The target is 60S ribosomal protein L25 from Opisthokonta, a component of the large ribosomal subunit. The sequence here may be just one domain of it.

Target sequence: MDAYKVIVSPIASETAMKKVEDGNILVFQVDIKANKNQIKSAVKELYEVDVQYVHTLVRPNGTKKAYIRLTADHDALDVANRIGYI

Starting design, a 93-residue helical minibinder: GVDEVIAAIESAPVDRRADVALRYVRQAKDFSLPDLVRLAFVLGRVMRETPSKGKRRELFRAYFEALGEERREAVVRPLQRAIREEPELRAAQ

Predicted starting complex, target first:
């Protein structure tokens, strides 16, 4: 699956921004059909980072949200401008 | 306006740009959405040029606080679209 089809858009809620800032976690809306391995691969391809884990949930509106924790040798703030946060 | 803020940041030595940005970032509350997108590109460059994680975090927080929650999504959406439509912008960043 194309990495830009998997990673739909960053989520910019107050909670998501705090996770980027404090938790080393990226927060995206992802394709509803994407599994955790596809999400991990897409993030590694697009942003050249290593991923510690991916957690997903399906929101009540039917969209999938992904929480993507980076390994300690990467910093979510350093990728923020490539993601579109800043 | 945004042109003056960007000029002030870009005229400063690289190791001082984050401090200059922090001084002026509160003016972002008064900028138009297109001007905020322009400012965001400049601030992203400043963050990449700034080795201190504490300074990068401070600038990130200050910018998003100045926008307020209402305007964050409105700025992030066109910025993301621009980056995806211009891969050279992402690679050059």

The site combines acidic target residues (Glu14, Glu21, Asp22, Asp75, Asp78), hydrophobic ones (Met17, Val20, Leu77, Ile86), and accessible backbone around Pro10 and the C-terminal tail. All structures and outcomes below are computed predictions, with no experiment to confirm them. Every change is made on the binder, starting from the running best.

## Design 1: Gly44Tyr

With Gly44Tyr in place, predicted binding is weaker than for the starting design, so the change is dropped. Gly44, on helix 3, only grazes the target's Asn81 and Ile86, and with tyrosine there is no reliable model of the complex. The ring may be hard to accommodate, but there are no contacts to check that against.

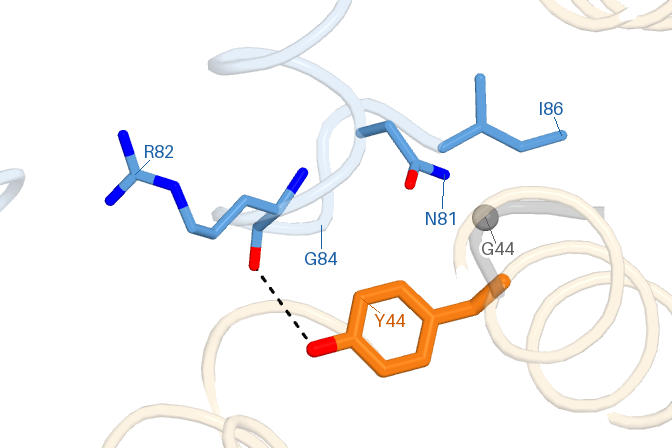
Gly44Tyr, with the old residue in gray, the new one in orange, and target Asn81, Arg82, Gly84 and Ile86 in blue. Dashes in these pictures mark polar contacts in a single prediction; the discussion ignores those that don't recur across predictions.

## Design 2: Lys53Arg

For this binder, Lys53Arg is predicted to help binding greatly, making this the running best. On helix 4, lysine simply rests against the target's Asp75. Arginine forms a salt bridge with it, hydrogen bonds to the backbone of target Glu21 and lies against Leu77. Its broad guanidinium group probably links parts of the site that a single amine cannot.

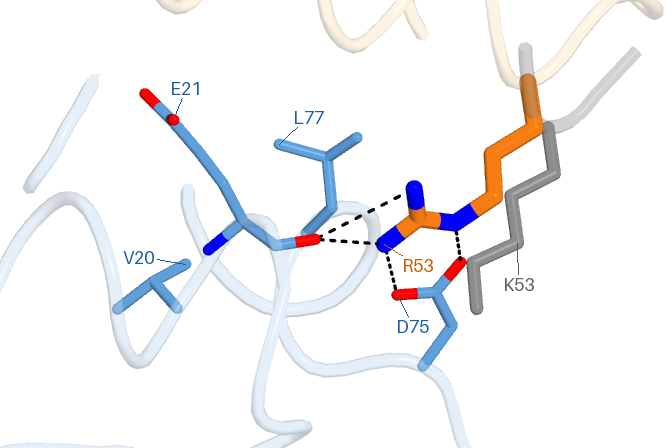
Lys53Arg with target Val20, Glu21, Asp75 and Leu77.

## Design 3: Leu43Val and Arg72Trp

There is reason to expect that Leu43Val with Arg72Trp makes binding weaker, and neither is kept. Position 43, on helix 3, touches target Ile86 either way. On helix 5, Trp72 trades a salt bridge to target Glu14 for packing against Ala12, Met17 and Tyr85, plus a hydrogen bond to the Tyr85 backbone. The binder's Phe60 meanwhile loses target Val20 and Tyr85, so the pair may disturb neighboring packing.

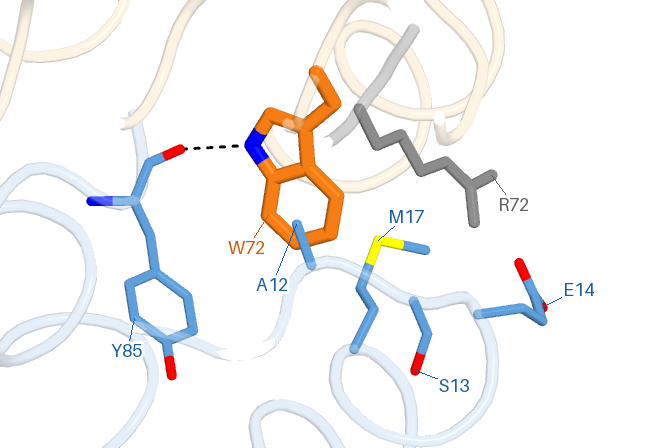
Arg72Trp with target Ala12, Glu14, Met17 and Tyr85.

## Design 4: Arg57Ala and Gln93Phe

With Arg57Ala and Gln93Phe in place, modelled binding is weaker than for the running best, which stands. Ala57, on helix 4, still touches target Glu21 but cannot make arginine's salt bridges to Glu21 and Asp22. At the binder's tail, where glutamine has no steady partner, Phe93 merely brushes target Asn81. Lost charge pairing is the likelier cost.

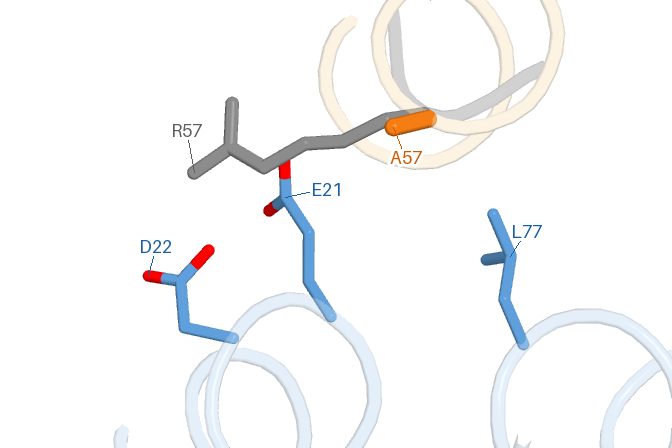
Arg57Ala with target Glu21, Asp22 and Leu77.

## Design 5: Ile83Val

For this binder, Ile83Val is computed to be binding-neutral, and isoleucine stays. Both side chains on helix 5 only skim the target's Asn81, Arg82 and Gly84, so one carbon fewer presumably matters little.

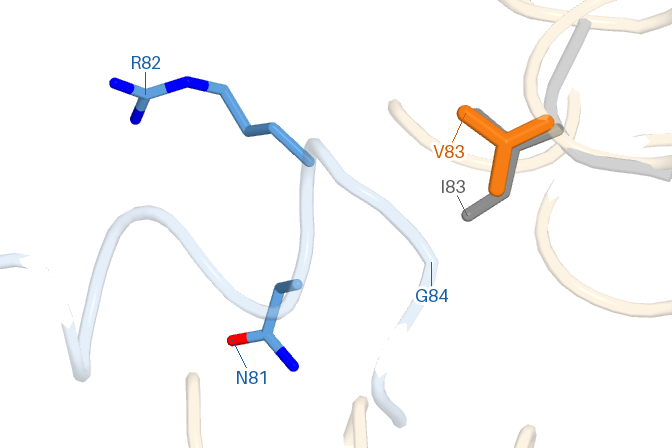
Binder Ile83Val with target Asn81, Arg82 and Gly84.

## Design 6: Glu73Gln and Gln80His

Glu73Gln with Gln80His is expected to make binding stronger, and both helix 5 changes carry forward. Glu73 hardly reaches target Ala12, whereas Gln73, whose amide can donate hydrogen bonds, binds the backbone of Pro10 and Ala12. His80 stays against target Pro10 but exchanges glutamine's hydrogen bond to the backbone of target Val8 for one to that of target Ile83. Either change, or both, could supply the gain.

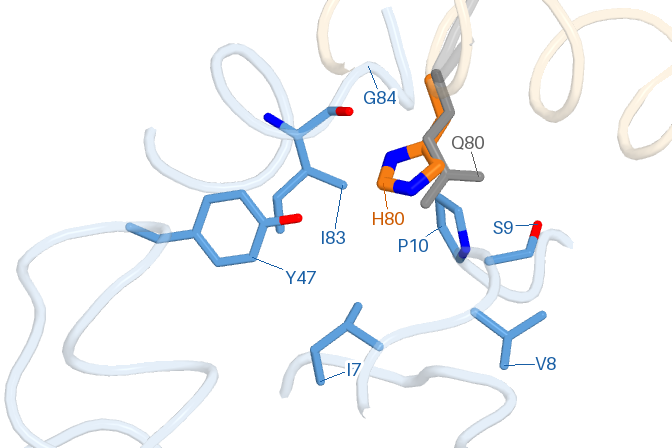
Gln80His with target Val8, Ser9, Pro10, Tyr47 and Ile83.

## Design 7: Arg61Trp

With Arg61Trp in place, predicted binding is weaker than for the running best, so arginine stays. From helix 4, Arg61 forms salt bridges to target Glu14 and Glu21. Tryptophan lies against Met17, Lys18 and Glu21 and hydrogen bonds to Glu21, but a neutral ring seems a poor substitute for a positive charge between two carboxylates.

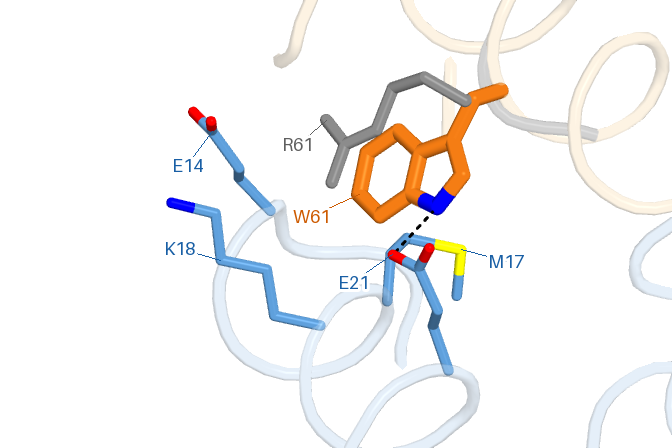
Arg61Trp with target Glu14, Met17, Lys18 and Glu21.

## Design 8: Arg72Ala and Val76Ser

For this binder, Arg72Ala with Val76Ser is predicted to help binding, and the pair joins the running best. Ala72 gives up the salt bridge to target Glu14 and makes little contact. One turn along helix 5, Ser76 replaces valine's packing against target Pro10, Ala12 and Tyr85 with a hydrogen bond to the Tyr85 backbone. The smaller side chains may let the binder settle differently, since helix 3 loses contacts with target Ile86 while the binder's Phe60 reaches target Ala80.

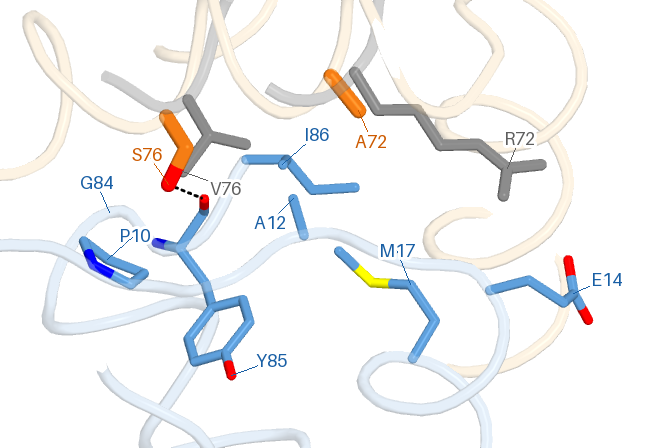
Val76Ser and Arg72Ala with target Pro10, Ala12, Glu14, Tyr85 and Ile86.

## Design 9: Phe60Leu and Glu69Asp

There is reason to expect that Phe60Leu with Glu69Asp makes binding much weaker, and both are discarded. Phe60, on helix 4, spans target Met17, Val20, Glu21, Leu77, Ala80 and Ile86, while leucine reaches only Met17 and Ile86. Asp69, on helix 5, retains glutamate's contact with target Ser13 and its hydrogen bond to the Glu14 backbone. An underfilled hydrophobic patch is therefore the more plausible cause.

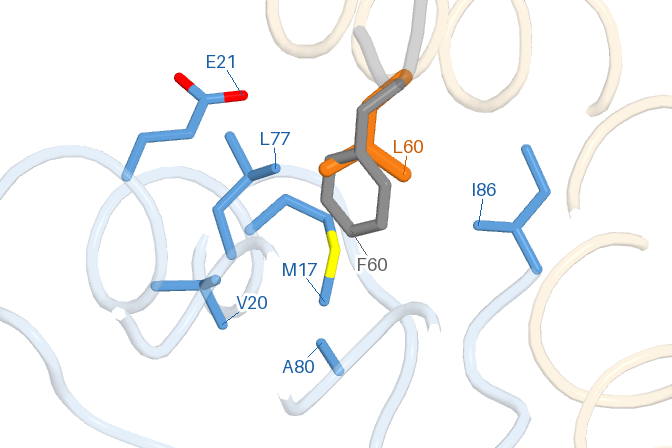
Phe60Leu with target Met17, Val20, Glu21, Leu77, Ala80 and Ile86.

## Design 10: Arg48Lys and Phe60Leu

With Arg48Lys and Phe60Leu in place, computed binding is far weaker than for the running best, and neither is kept. Position 48, on helix 3, scarcely meets target Asn81 in either form. Leu60 holds target Met17, Leu77 and Ile86 but loses Val20, Glu21 and Ala80. Two large drops with different companion changes point toward the missing ring, though Phe60Leu is not tested alone.

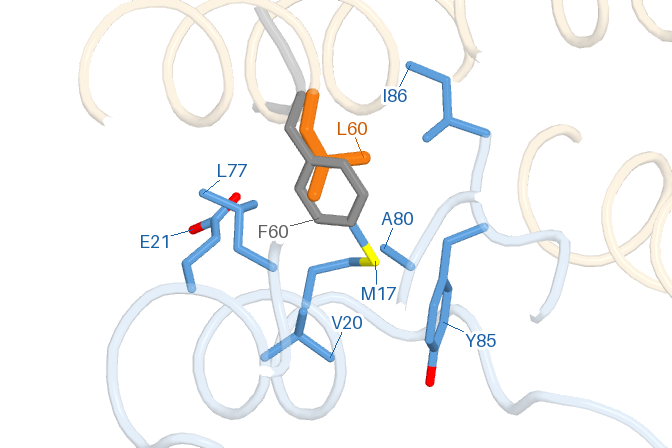
Phe60Leu with target Met17, Val20, Leu77, Ala80, Tyr85 and Ile86.

## Design 11: Gly44Arg

For this binder, Gly44Arg is modelled as binding-neutral, so glycine remains. Its backbone by now hydrogen bonds to target Asn81. Arginine preserves that bond, packs against Asn81 and Arg82 and hydrogen bonds to their backbone. The contacts don't explain why these additions bring no gain.

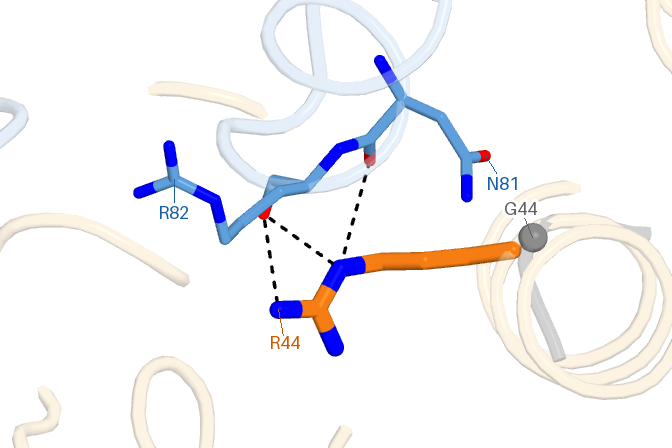
Gly44Arg with target Asn81 and Arg82.

## Design 12: Glu65Leu and Gln73Trp

Glu65Leu with Gln73Trp is expected to make binding weaker, and the pair is dropped. Position 65, on helix 4, has no lasting target contact before or after. Trp73 leans on target Ile11 and Ala12 but forfeits glutamine's hydrogen bonds to the Pro10 and Ala12 backbone, suggesting that this stretch prefers a polar partner to bulk.

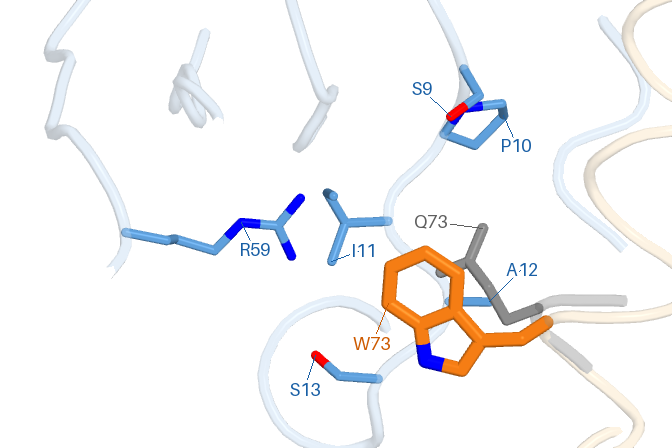
Gln73Trp with target Pro10, Ile11, Ala12 and Ser13.

## Design 13: Arg84His

With Arg84His in place, predicted binding is weaker than for the running best, so arginine stays. From helix 5, Arg84 lies against target Tyr4 and hydrogen bonds to the backbone of Tyr4 and Ile7. Histidine contacts target Tyr4, Tyr47 and Ile83, with hydrogen bonds of its own, but no longer reaches Ile7. Arginine's length probably helps it hold the target's N-terminal segment.

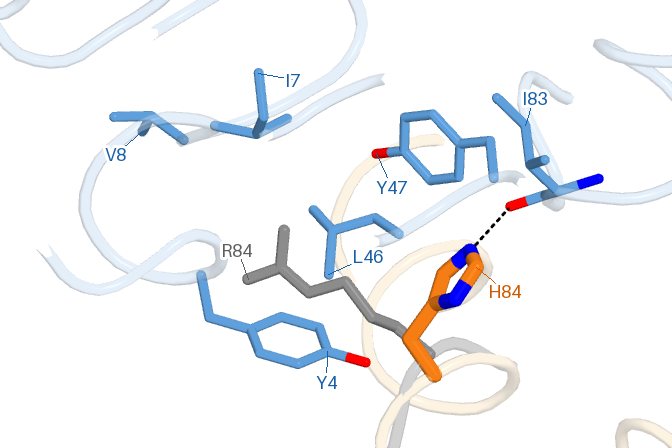
Arg84His with target Tyr4, Ile7, Tyr47 and Ile83.

## Design 14: Phe64Ile and Ser76Met

For this binder, Phe64Ile with Ser76Met is predicted to be binding-neutral, and the running best stands. On helix 4, Phe64 covers target Ser13, Glu14, Met17 and Ile86, while isoleucine meets only Met17. Met76 loses serine's hydrogen bond but packs against target Pro10, Ala12, Met17 and Tyr85, and helix 3 regains contact with Ile86. The gains and losses may cancel.

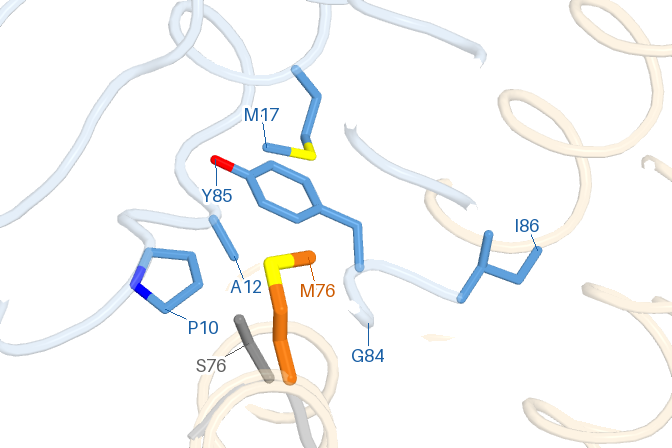
Ser76Met with target Pro10, Ala12, Met17 and Tyr85.

## Design 15: Arg48Met and Ser76Ala

There is reason to expect that Arg48Met with Ser76Ala makes binding weaker, so neither carries forward. Position 48 again only grazes target Asn81. Ala76 touches target Pro10 but has no hydroxyl for the Tyr85 backbone. It offers neither serine's hydrogen bond nor methionine's broad packing, a plausible cost, although the charge lost at position 48 could also matter.

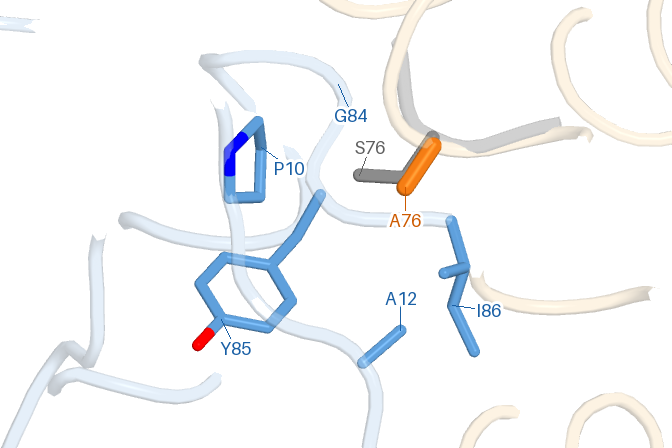
Ser76Ala with target Pro10, Ala12, Gly84, Tyr85 and Ile86.

## Design 16: Arg53Ala and Phe64Ile

With Arg53Ala and Phe64Ile in place, modelled binding is far weaker than for the running best, and both are rejected. Ala53 loses all of arginine's contacts with target Glu21, Asp75 and Leu77. Ile64 leaves the surface around target Met17 and just brushes Ala12. Removing two anchors at once probably loosens helix 4, though their shares can't be separated.

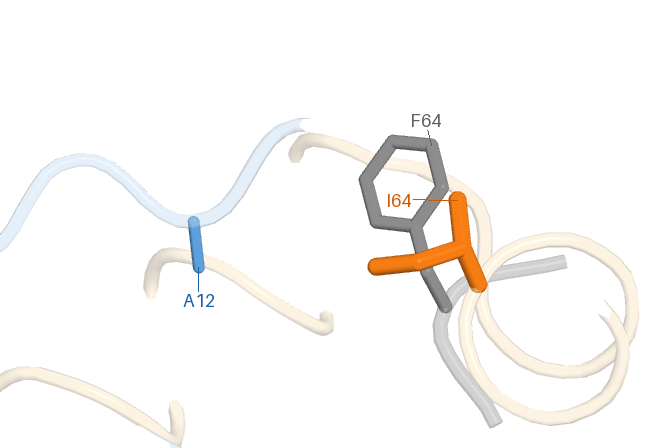
Phe64Ile with target Ala12, the old binder laid onto the new pose.

## The final design and what the target wants

The overall best is design 8, which carries Lys53Arg, Arg72Ala, Glu73Gln, Val76Ser and Gln80His. It is predicted to bind far better than the start, with a confidently modelled interface.

Final sequence: GVDEVIAAIESAPVDRRADVALRYVRQAKDFSLPDLVRLAFVLGRVMRETPSRGKRRELFRAYFEALGEERAQAVSRPLHRAIREEPELRAAQ

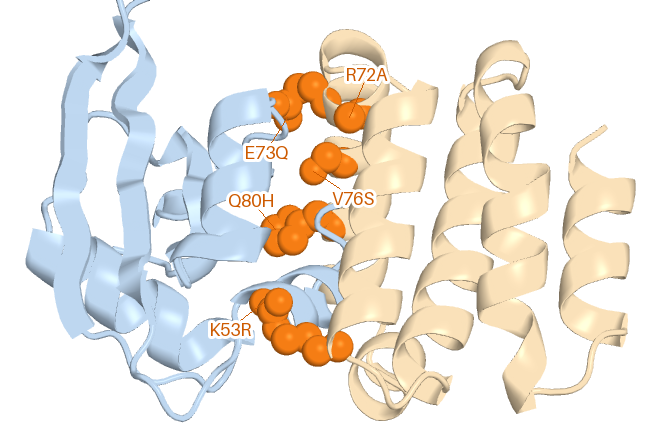
The whole final complex, target in pale blue and binder in pale orange, with side chains that differ from the start as orange spheres.

On binder helix 4, the predictions favor aromatic packing bordered by positive charge. Phe60 covers the target's hydrophobic patch with support from Phe64, while arginines at 53, 56, 57 and 61 pair with the surrounding acids. Position 53 does much better with arginine than lysine, so charge alone seems insufficient there.

On helix 5, they favor polar residues that hydrogen bond to target backbone: Gln73, Ser76, His80 and the long Arg84, alongside a small Ala72. Methionine at 76 is tolerated, at least together with Ile64. At the binder's margins, Val83 and Arg44 make little difference.

The predictions argue against shrinking Phe60, removing the arginines at 53, 57, 61 or 84, and placing tyrosine at 44, alanine at 76, or tryptophan at 61, 72 or 73. Several of these warnings rest on paired changes, but together they suggest that extra bulk is a poor trade for a well-placed charge or backbone hydrogen bond on this target.